Client: The site that interests me features a tryptophan, set in a helix of the KfrB domain-containing protein from Betaproteobacteria.

Here is the target: MNENTFNEVASHTRLSAKQLEAAKLVLVDGKRPGEAAEIVGTIVQQVSRTTKKLLEVESELQAAGKLQSTQHHALEKAWDASYTLAVQQAREKCGEGCLVSVAEPNRQYVGEVVTKSDMHIVQSVGRDQLVIHETAKLERVPSLGAVIDVRYGQDMRRPAHVQEREKVNRRGSISR

And my starting minibinder, of 74 residues: MEKFFDKLKEFIENNPDVDDEDLLREYYRLRMLFKEDLEKEGISSEELWDEFYKRYPEYYERLVRYAERRRRRQ

In silico complex, binder last:
């Protein structure tokens, strides 16, 4: 538990300053309950009971979606989940021997988009060679299955140039 | 931090119908673009999200629901 989460959870309790100090040594600083009890001048059982209470309140707030730190974590995890999903799906399609690399500055990558997630694409660029791209670093987000040419400059904060072919077999009968 | 939010404001004003995926992508793009400025100011990722919530609480809540929905589908 980080310090901001601890303070937010603590604000929903009626625990004393001494109880919170002991619990903070355990939950934030990673000290053992016995060590925390000794530092604060209380008994281990009191520290254990206080830390359990705070974890219960954290769990209740988390389940209710009321922790701001949990919300920030969910937002940051969206990127990680997108990465993990894209790599997993690419390896399922290409096999265990496929090497997944990140894109590098001053490089050009040509090949088919084999998987796509919310924030990533994975492109096949050679035999058993895959490159994962962050869609935030692309000029445009290509379609799954498109054959693309991706060109990165030296400064990867500038969008990479993306050139693609349109998918031929579009679902439905509408022409556009 | 003000440069970040000046650009975010401009994006939102020009894209009033932006969906959650595109909004989250732009947030990350702008954080990447202003990385050096934010580091020089000592702004953590948590502080930046805190400020986003203060300025755009409805958008923030949309993104949280989107992110939780997508994460649970792994």
């Amino acid at each position: 538990m980080n310090e901001n989460t601890f303070n937010e959870v603590a604000s929903h309790t009626r625990l004393s300053a001494k109880q919170l100090e002991a619990a903070k040594l355990v939950l934030v600083d990673g000290k053992r309950p016995g060590e925390a009890a000794e530092i604060v001048g209380t008994i281990v059982q009191q520290v254990s009971r206080t830390t359990k209470k705070l974890l219960e309140v954290e769990s209740e707030l988390q389940a209710a979606g009321k922790l701001q730190s949990t919300q920030h974590h969910a937002l940051e995890k969206a990127w990680d989940a997108s990465y993990t999903l894209a790599v997993q799906q690419a390896r399922e399609k290409c096999g265990e021997g496929c090497l997944v690399s990140v894109a590098e500055p001053n490089r050009q990558y040509v090949g088919e988009v084999v998987t796509k997630s919310d924030m990533h694409i994975v492109q096949s660029v050679g035999r058993d060679q895959l490159v994962i791209h962050e869609t935030a670093k692309l000029e445009r987000v290509p379609s799954l299955g498109a054959v693309i040419d991706v060109r990165y400059g030296q400064d990867m904060r500038r969008p990479a140039h993306v050139q693609e072919r349109e998918k031929v077999n579009r679902r439905g009968s509408i022409s556009r | 931090m003000e440069k970040f939010f000046d650009k975010l404001k401009e994006f939102i004003e020009n894209n009033p119908d932006v969906d959650d995926e595109d909004l989250l992508r732009e947030y990350y793009r702008l954080r990447m673009l202003f990385k050096e400025d934010l580091e020089k100011e000592g702004i953590s990722s948590e502080e930046l999200w805190d400020e986003f919530y203060k300025r755009y609480p409805e958008y923030y809540e949309r993104l949280v629901r989107y992110a939780e929905r997508r994460r649970r589908r792994q």

Consultant: Every structure and binding verdict here is computed, with no experiment behind it. Each round makes substitutions in the best binder so far, the parent, and is judged against it.

Client: What about Y to W at position 53 with L to F at position 63?

Consultant: The pair is predicted to weaken binding. Y53 in helix 3 only grazes target Q68, as L63 in helix 4 does target L75. The variant has no reliable pose, so crowding by the larger rings is just a guess.

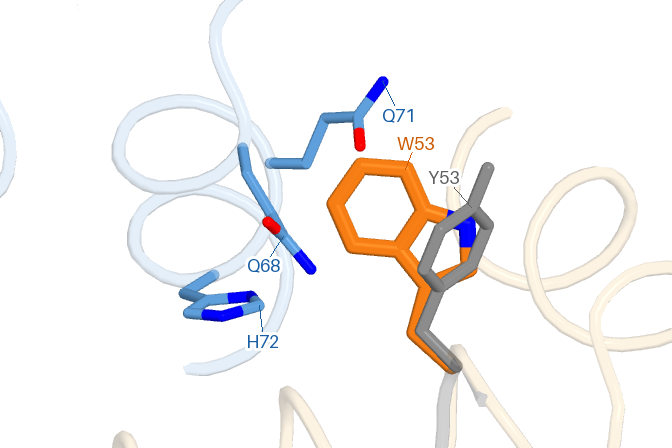
Y to W at position 53, overlaid on the parent's pose, with the old side chain gray, the new one orange and target Q68, Q71 and H72 blue. The close-ups each come from a single predicted structure, whose polar contacts are dashed; the text follows the consensus of the predictions, so the two can differ.

Client: In helix 2, R to H at position 25 and R to M at position 31?

Consultant: Binding is predicted to weaken. R25 rests against target T135 and V141, while R31 forms a salt bridge with target E76. The new contacts are uncertain, but neutral methionine cannot keep that bridge.

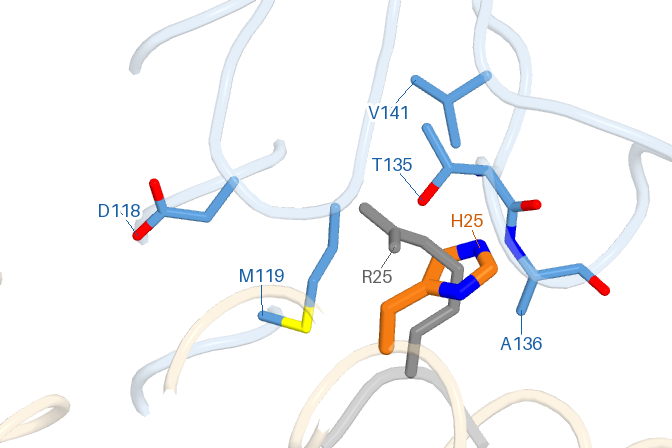
R to H at position 25, near target D118, M119, T135 and V141.

Client: L to Q at position 24, plus D to G at position 50?

Consultant: These are predicted to weaken binding, and leave the pose unsettled. L24 lies against target M119, and D50 hydrogen-bonds to target Q68 and H72. Making a greasy contact polar could hurt, as could deleting the bonding side chain.

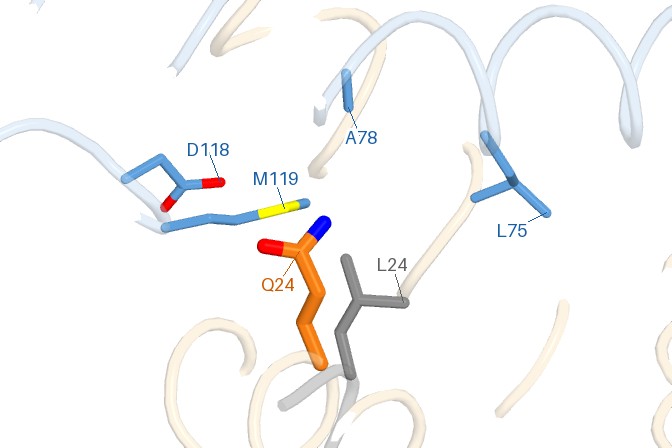
L to Q at position 24, beside target L75, A78, D118 and M119.

Client: R to S at position 25 with V to H at position 64?

Consultant: Expect weaker binding, with no dependable pose. Serine probably lacks arginine's reach toward target T135 and V141, and polar histidine may fit poorly where V64 meets target Q71 and L75.

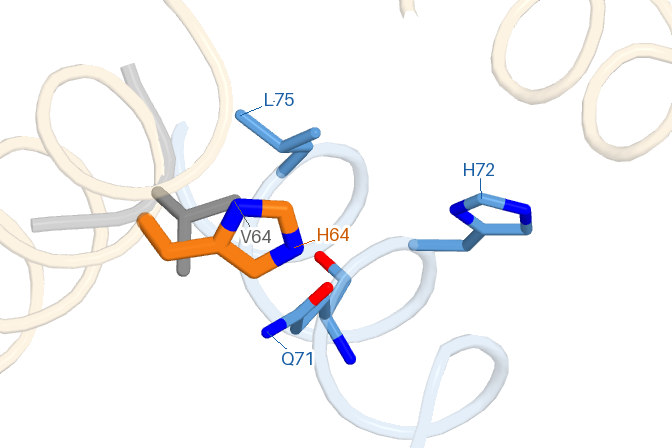
V to H at position 64, overlaid on the parent's pose by target Q71, H72 and L75.

Client: In helix 3, W to Y at position 49 and D to T at position 50?

Consultant: Together they are predicted to weaken binding. W49 covers target H72 and L75 and hydrogen-bonds to target E76. The variant cannot be placed reliably, but a smaller ring and the loss of D50's carboxylate could both disturb this patch.

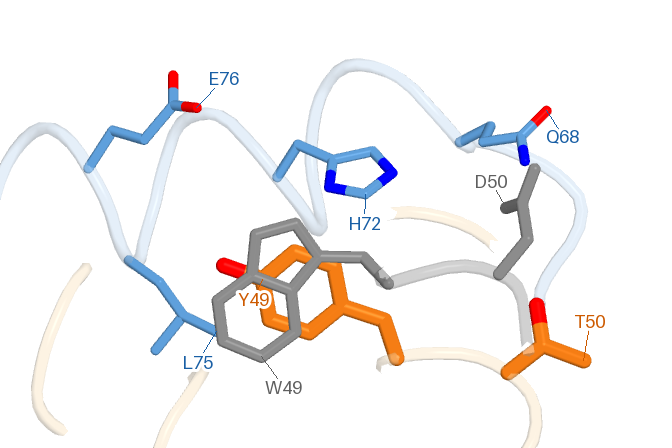
W to Y at position 49 and D to T at position 50, with target Q68, H72, L75 and E76.

Client: L to I at position 63 alone?

Consultant: That is predicted to weaken binding. Leucine's glancing contact with target L75 doesn't explain it, and isoleucine yields no trustworthy pose.

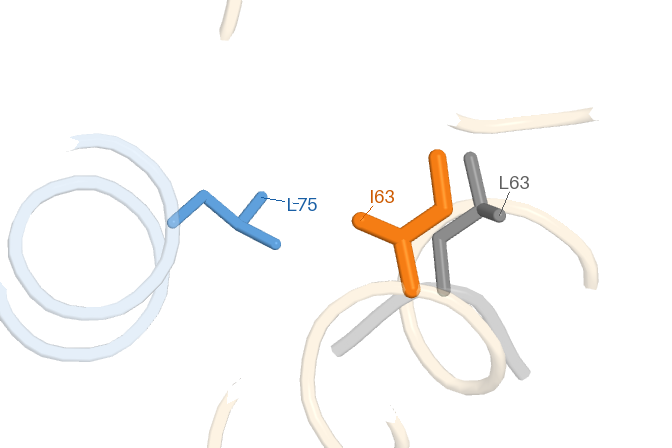
L to I at position 63, next to target L75.

Client: E to S at position 68 and Q to M at position 74?

Consultant: Predicted binding is about the same, so the starting design remains the parent. Serine gives up a faint contact with target A74, and the terminal methionine touches target A81 less than glutamine does. Binder Y53 settles against target Q68.

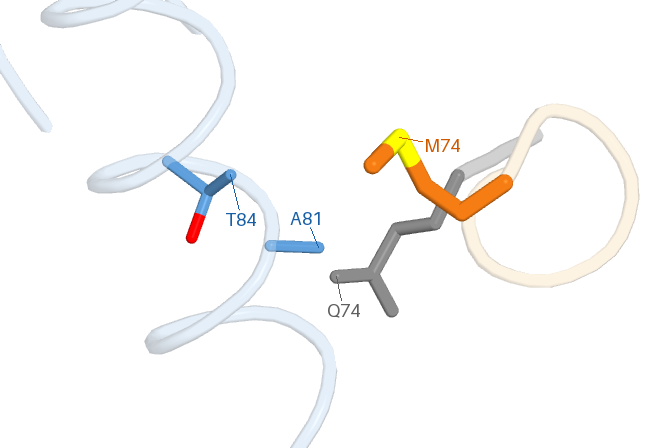
Q to M at position 74, near target A81 and T84.

Client: Y to W at position 66, in helix 4?

Consultant: This substitution is predicted to strengthen binding, and it carries forward. Tryptophan loses tyrosine's hydrogen bond to target D118 but still lies against it, so a broader ring may matter more than that bond. Binder Y53 also gains packing with target Q68, though that brings no net benefit in the previous round.

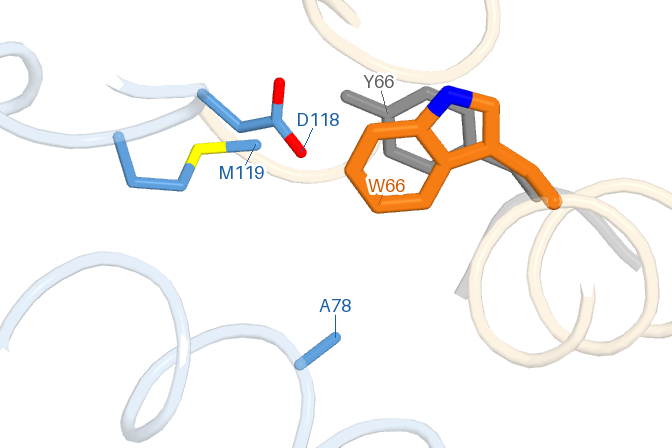
Y to W at position 66, with target A78, D118 and M119.

Client: R to A at position 72?

Consultant: It is predicted to weaken binding. Neither side chain at this helix 4 position steadily touches the target, so contacts offer no explanation.

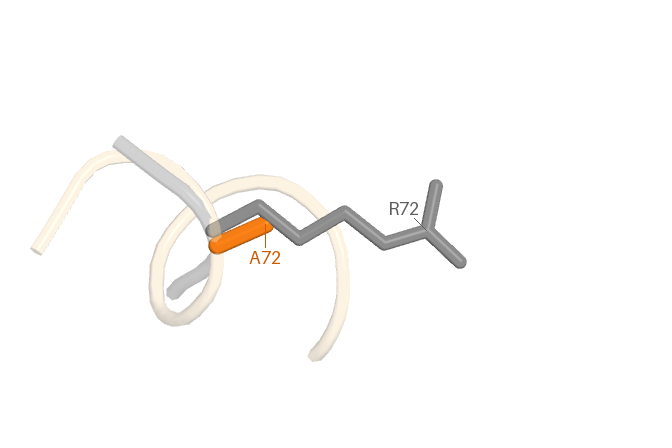
R to A at position 72, with no target residue close enough to draw.

Client: M to I at position 32, in helix 2?

Consultant: Binding is predicted to strengthen, giving a new parent. Isoleucine keeps methionine's contacts with target K137 and R157 and adds target A136, although binder Y28 loses packing against target E76. The compact, branched shape may fit more snugly.

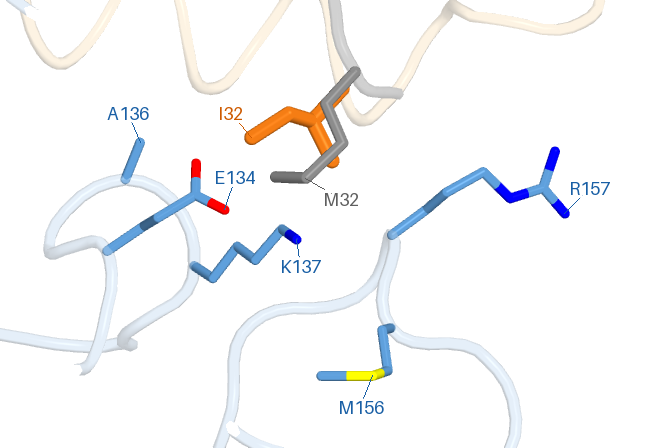
M to I at position 32, among target A136, K137 and R157.

Client: Y to F at position 53?

Consultant: Removing that hydroxyl is predicted to weaken binding. Both rings rest on target Q68, so the contacts don't reveal why.

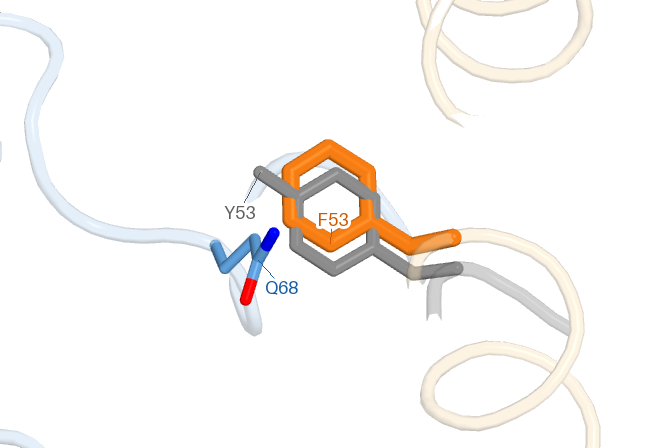
Y to F at position 53, beside target Q68.

Client: A to R at position 67?

Consultant: That is predicted to weaken binding sharply. This helix 4 alanine sits against target L75, probably with too little room for a long, charged side chain. No convincing pose emerges.

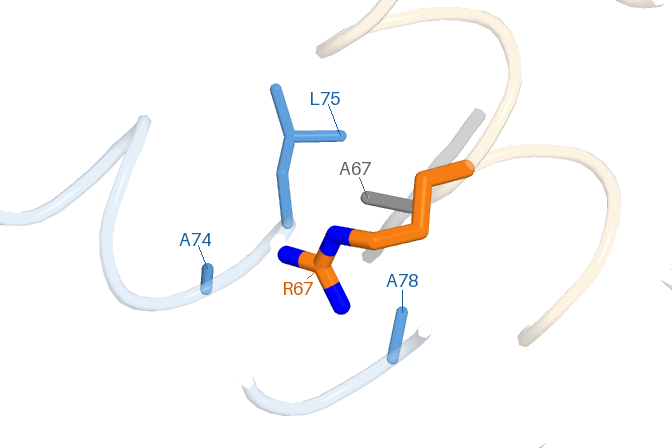
A to R at position 67, facing target A74, L75 and A78.

Client: E to Q at position 61 with R to L at position 71?

Consultant: The pair is predicted to strengthen binding, and both are kept. Neither original helix 4 residue holds a steady contact. Now Q61 brushes target Q71, while binder L71 nestles against target A74, K77 and A78. That nonpolar packing is a plausible cause, but neither substitution is tested alone.

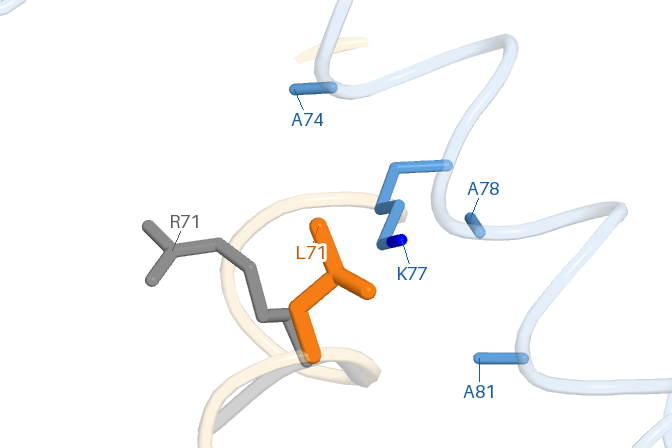
R to L at position 71, with target A74, K77, A78 and A81.

Client: I to W at position 32 and V to S at position 64?

Consultant: They are predicted to weaken binding. Tryptophan trades target A136 for packing and a backbone hydrogen bond with target M156. Serine keeps target Q71 but loses L75, and binder Y28 shifts its hydrogen bond from target E76 to the L75 backbone. The lost nonpolar contacts may outweigh the gains.

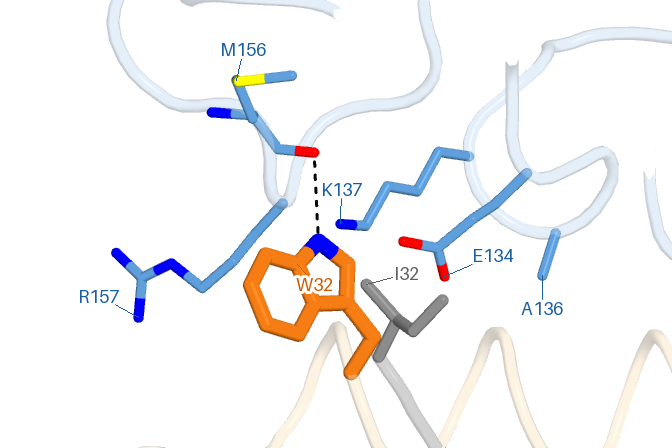
I to W at position 32, near target A136, K137, M156 and R157.

Client: R to P at position 29, plus Q to S at position 61?

Consultant: Binding is predicted to weaken greatly, with no credible pose. R29 leans on target A136 and hydrogen-bonds to the backbone of target L138, whereas Q61 only skims target Q71. Proline cannot make that bond and may distort helix 2, making it the likelier, though unproven, cause.

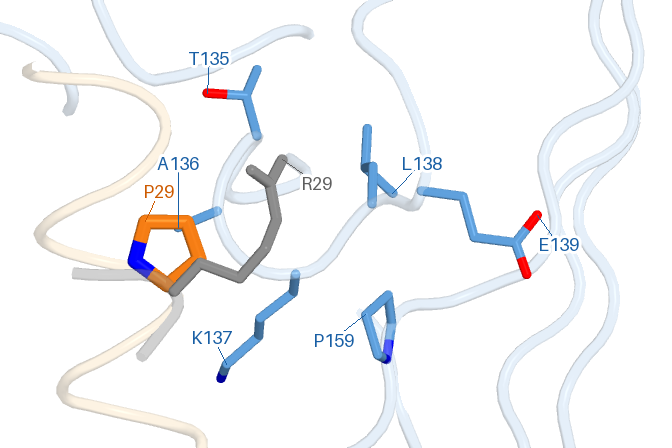
R to P at position 29, overlaid on the parent's pose by target T135, A136 and L138.

Client: L to M at position 33?

Consultant: Predicted binding is essentially unchanged, and the parent stays. Either side chain just reaches target R157 from helix 2, although binder I32 loses its contact with target A136.

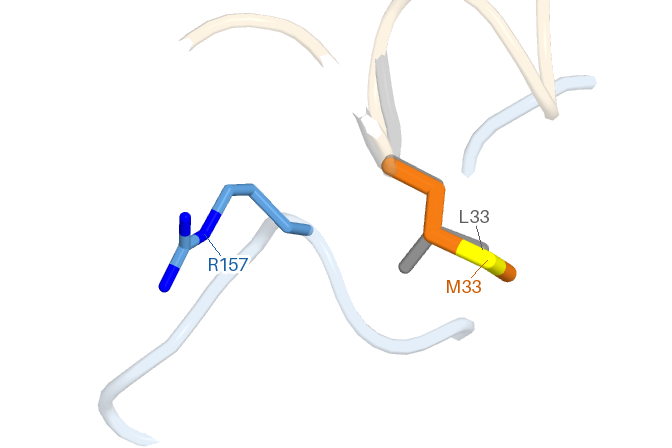
L to M at position 33, next to target R157.

Client: Y to F at position 28 and S to K at position 45?

Consultant: This round is predicted to strengthen binding, and both substitutions carry forward. F28 stays against the site's tryptophan, target W79, while giving up tyrosine's hydrogen bond and packing with target E76. Binder E46 also eases off target H72. In helix 3, K45 only grazes target E76, as serine does. A less polar ring or lysine's complementary charge might help; their effects aren't separated.

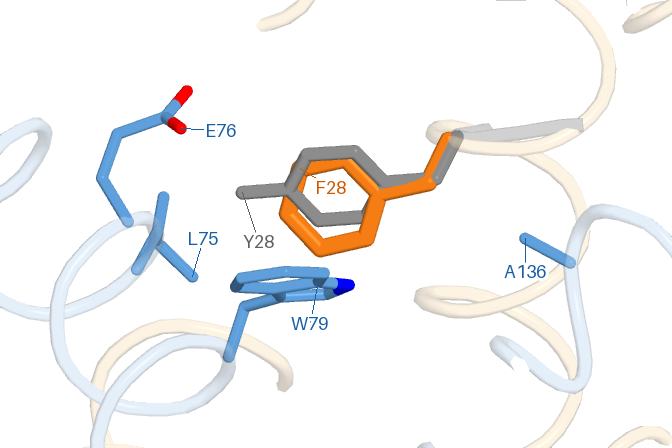
Y to F at position 28, with target L75, E76, W79 and A136.

Client: F to D at position 28 with E to S at position 46?

Consultant: These are predicted to weaken binding. Aspartate hardly reaches target W79, and position 46 remains marginal near target H72. Despite some new contacts elsewhere, binder R31 loses its salt bridge to target E76. Replacing a ring with a negative charge near that glutamate plausibly hurts.

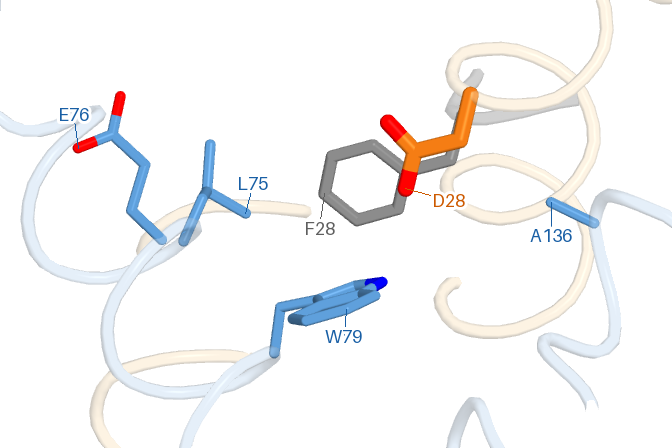
F to D at position 28, near target L75, E76, W79 and A136.

Client: Which design comes out best?

Consultant: The one carrying F28, I32, K45, Q61, W66 and L71. It is predicted to bind far more strongly than the start, with a confidently modelled interface.

Its sequence is: MEKFFDKLKEFIENNPDVDDEDLLREYFRLRILFKEDLEKEGISKEELWDEFYKRYPEYYQRLVRWAERRLRRQ

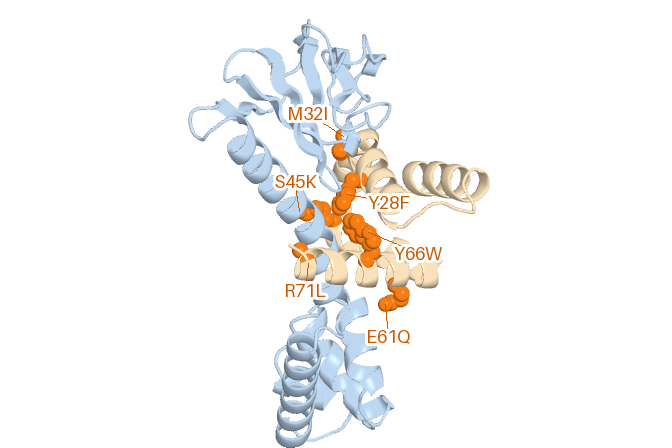
The final complex, with the target pale blue, the binder pale orange and side chains that differ from the start as orange spheres.

Client: So what does this target want from a binder?

Consultant: The predictions favor nonpolar coverage of its helix: F28 on target W79; W49, Y60, V64 and a small A67 around target L75; and L71 against target A74 and K77. They also favor a broad ring at position 66, over target D118 and M119, and a branched I32 by target A136.

Polar partners surround this packing. Binder R31, E36 and R70 pair with target E76, R157 and D118 respectively, D50 hydrogen-bonds to target Q68 and H72, and R25 and R29 reach the target's backbone. Many of these are changed only in pairs or not at all, so their individual worth is uncertain.

The predictions argue most against a large, charged residue at position 67 and, probably, proline in helix 2. They also discourage polar replacements at positions 24, 28 and 64, and favor keeping Y53, L63 and R72, however little those seem to touch the target.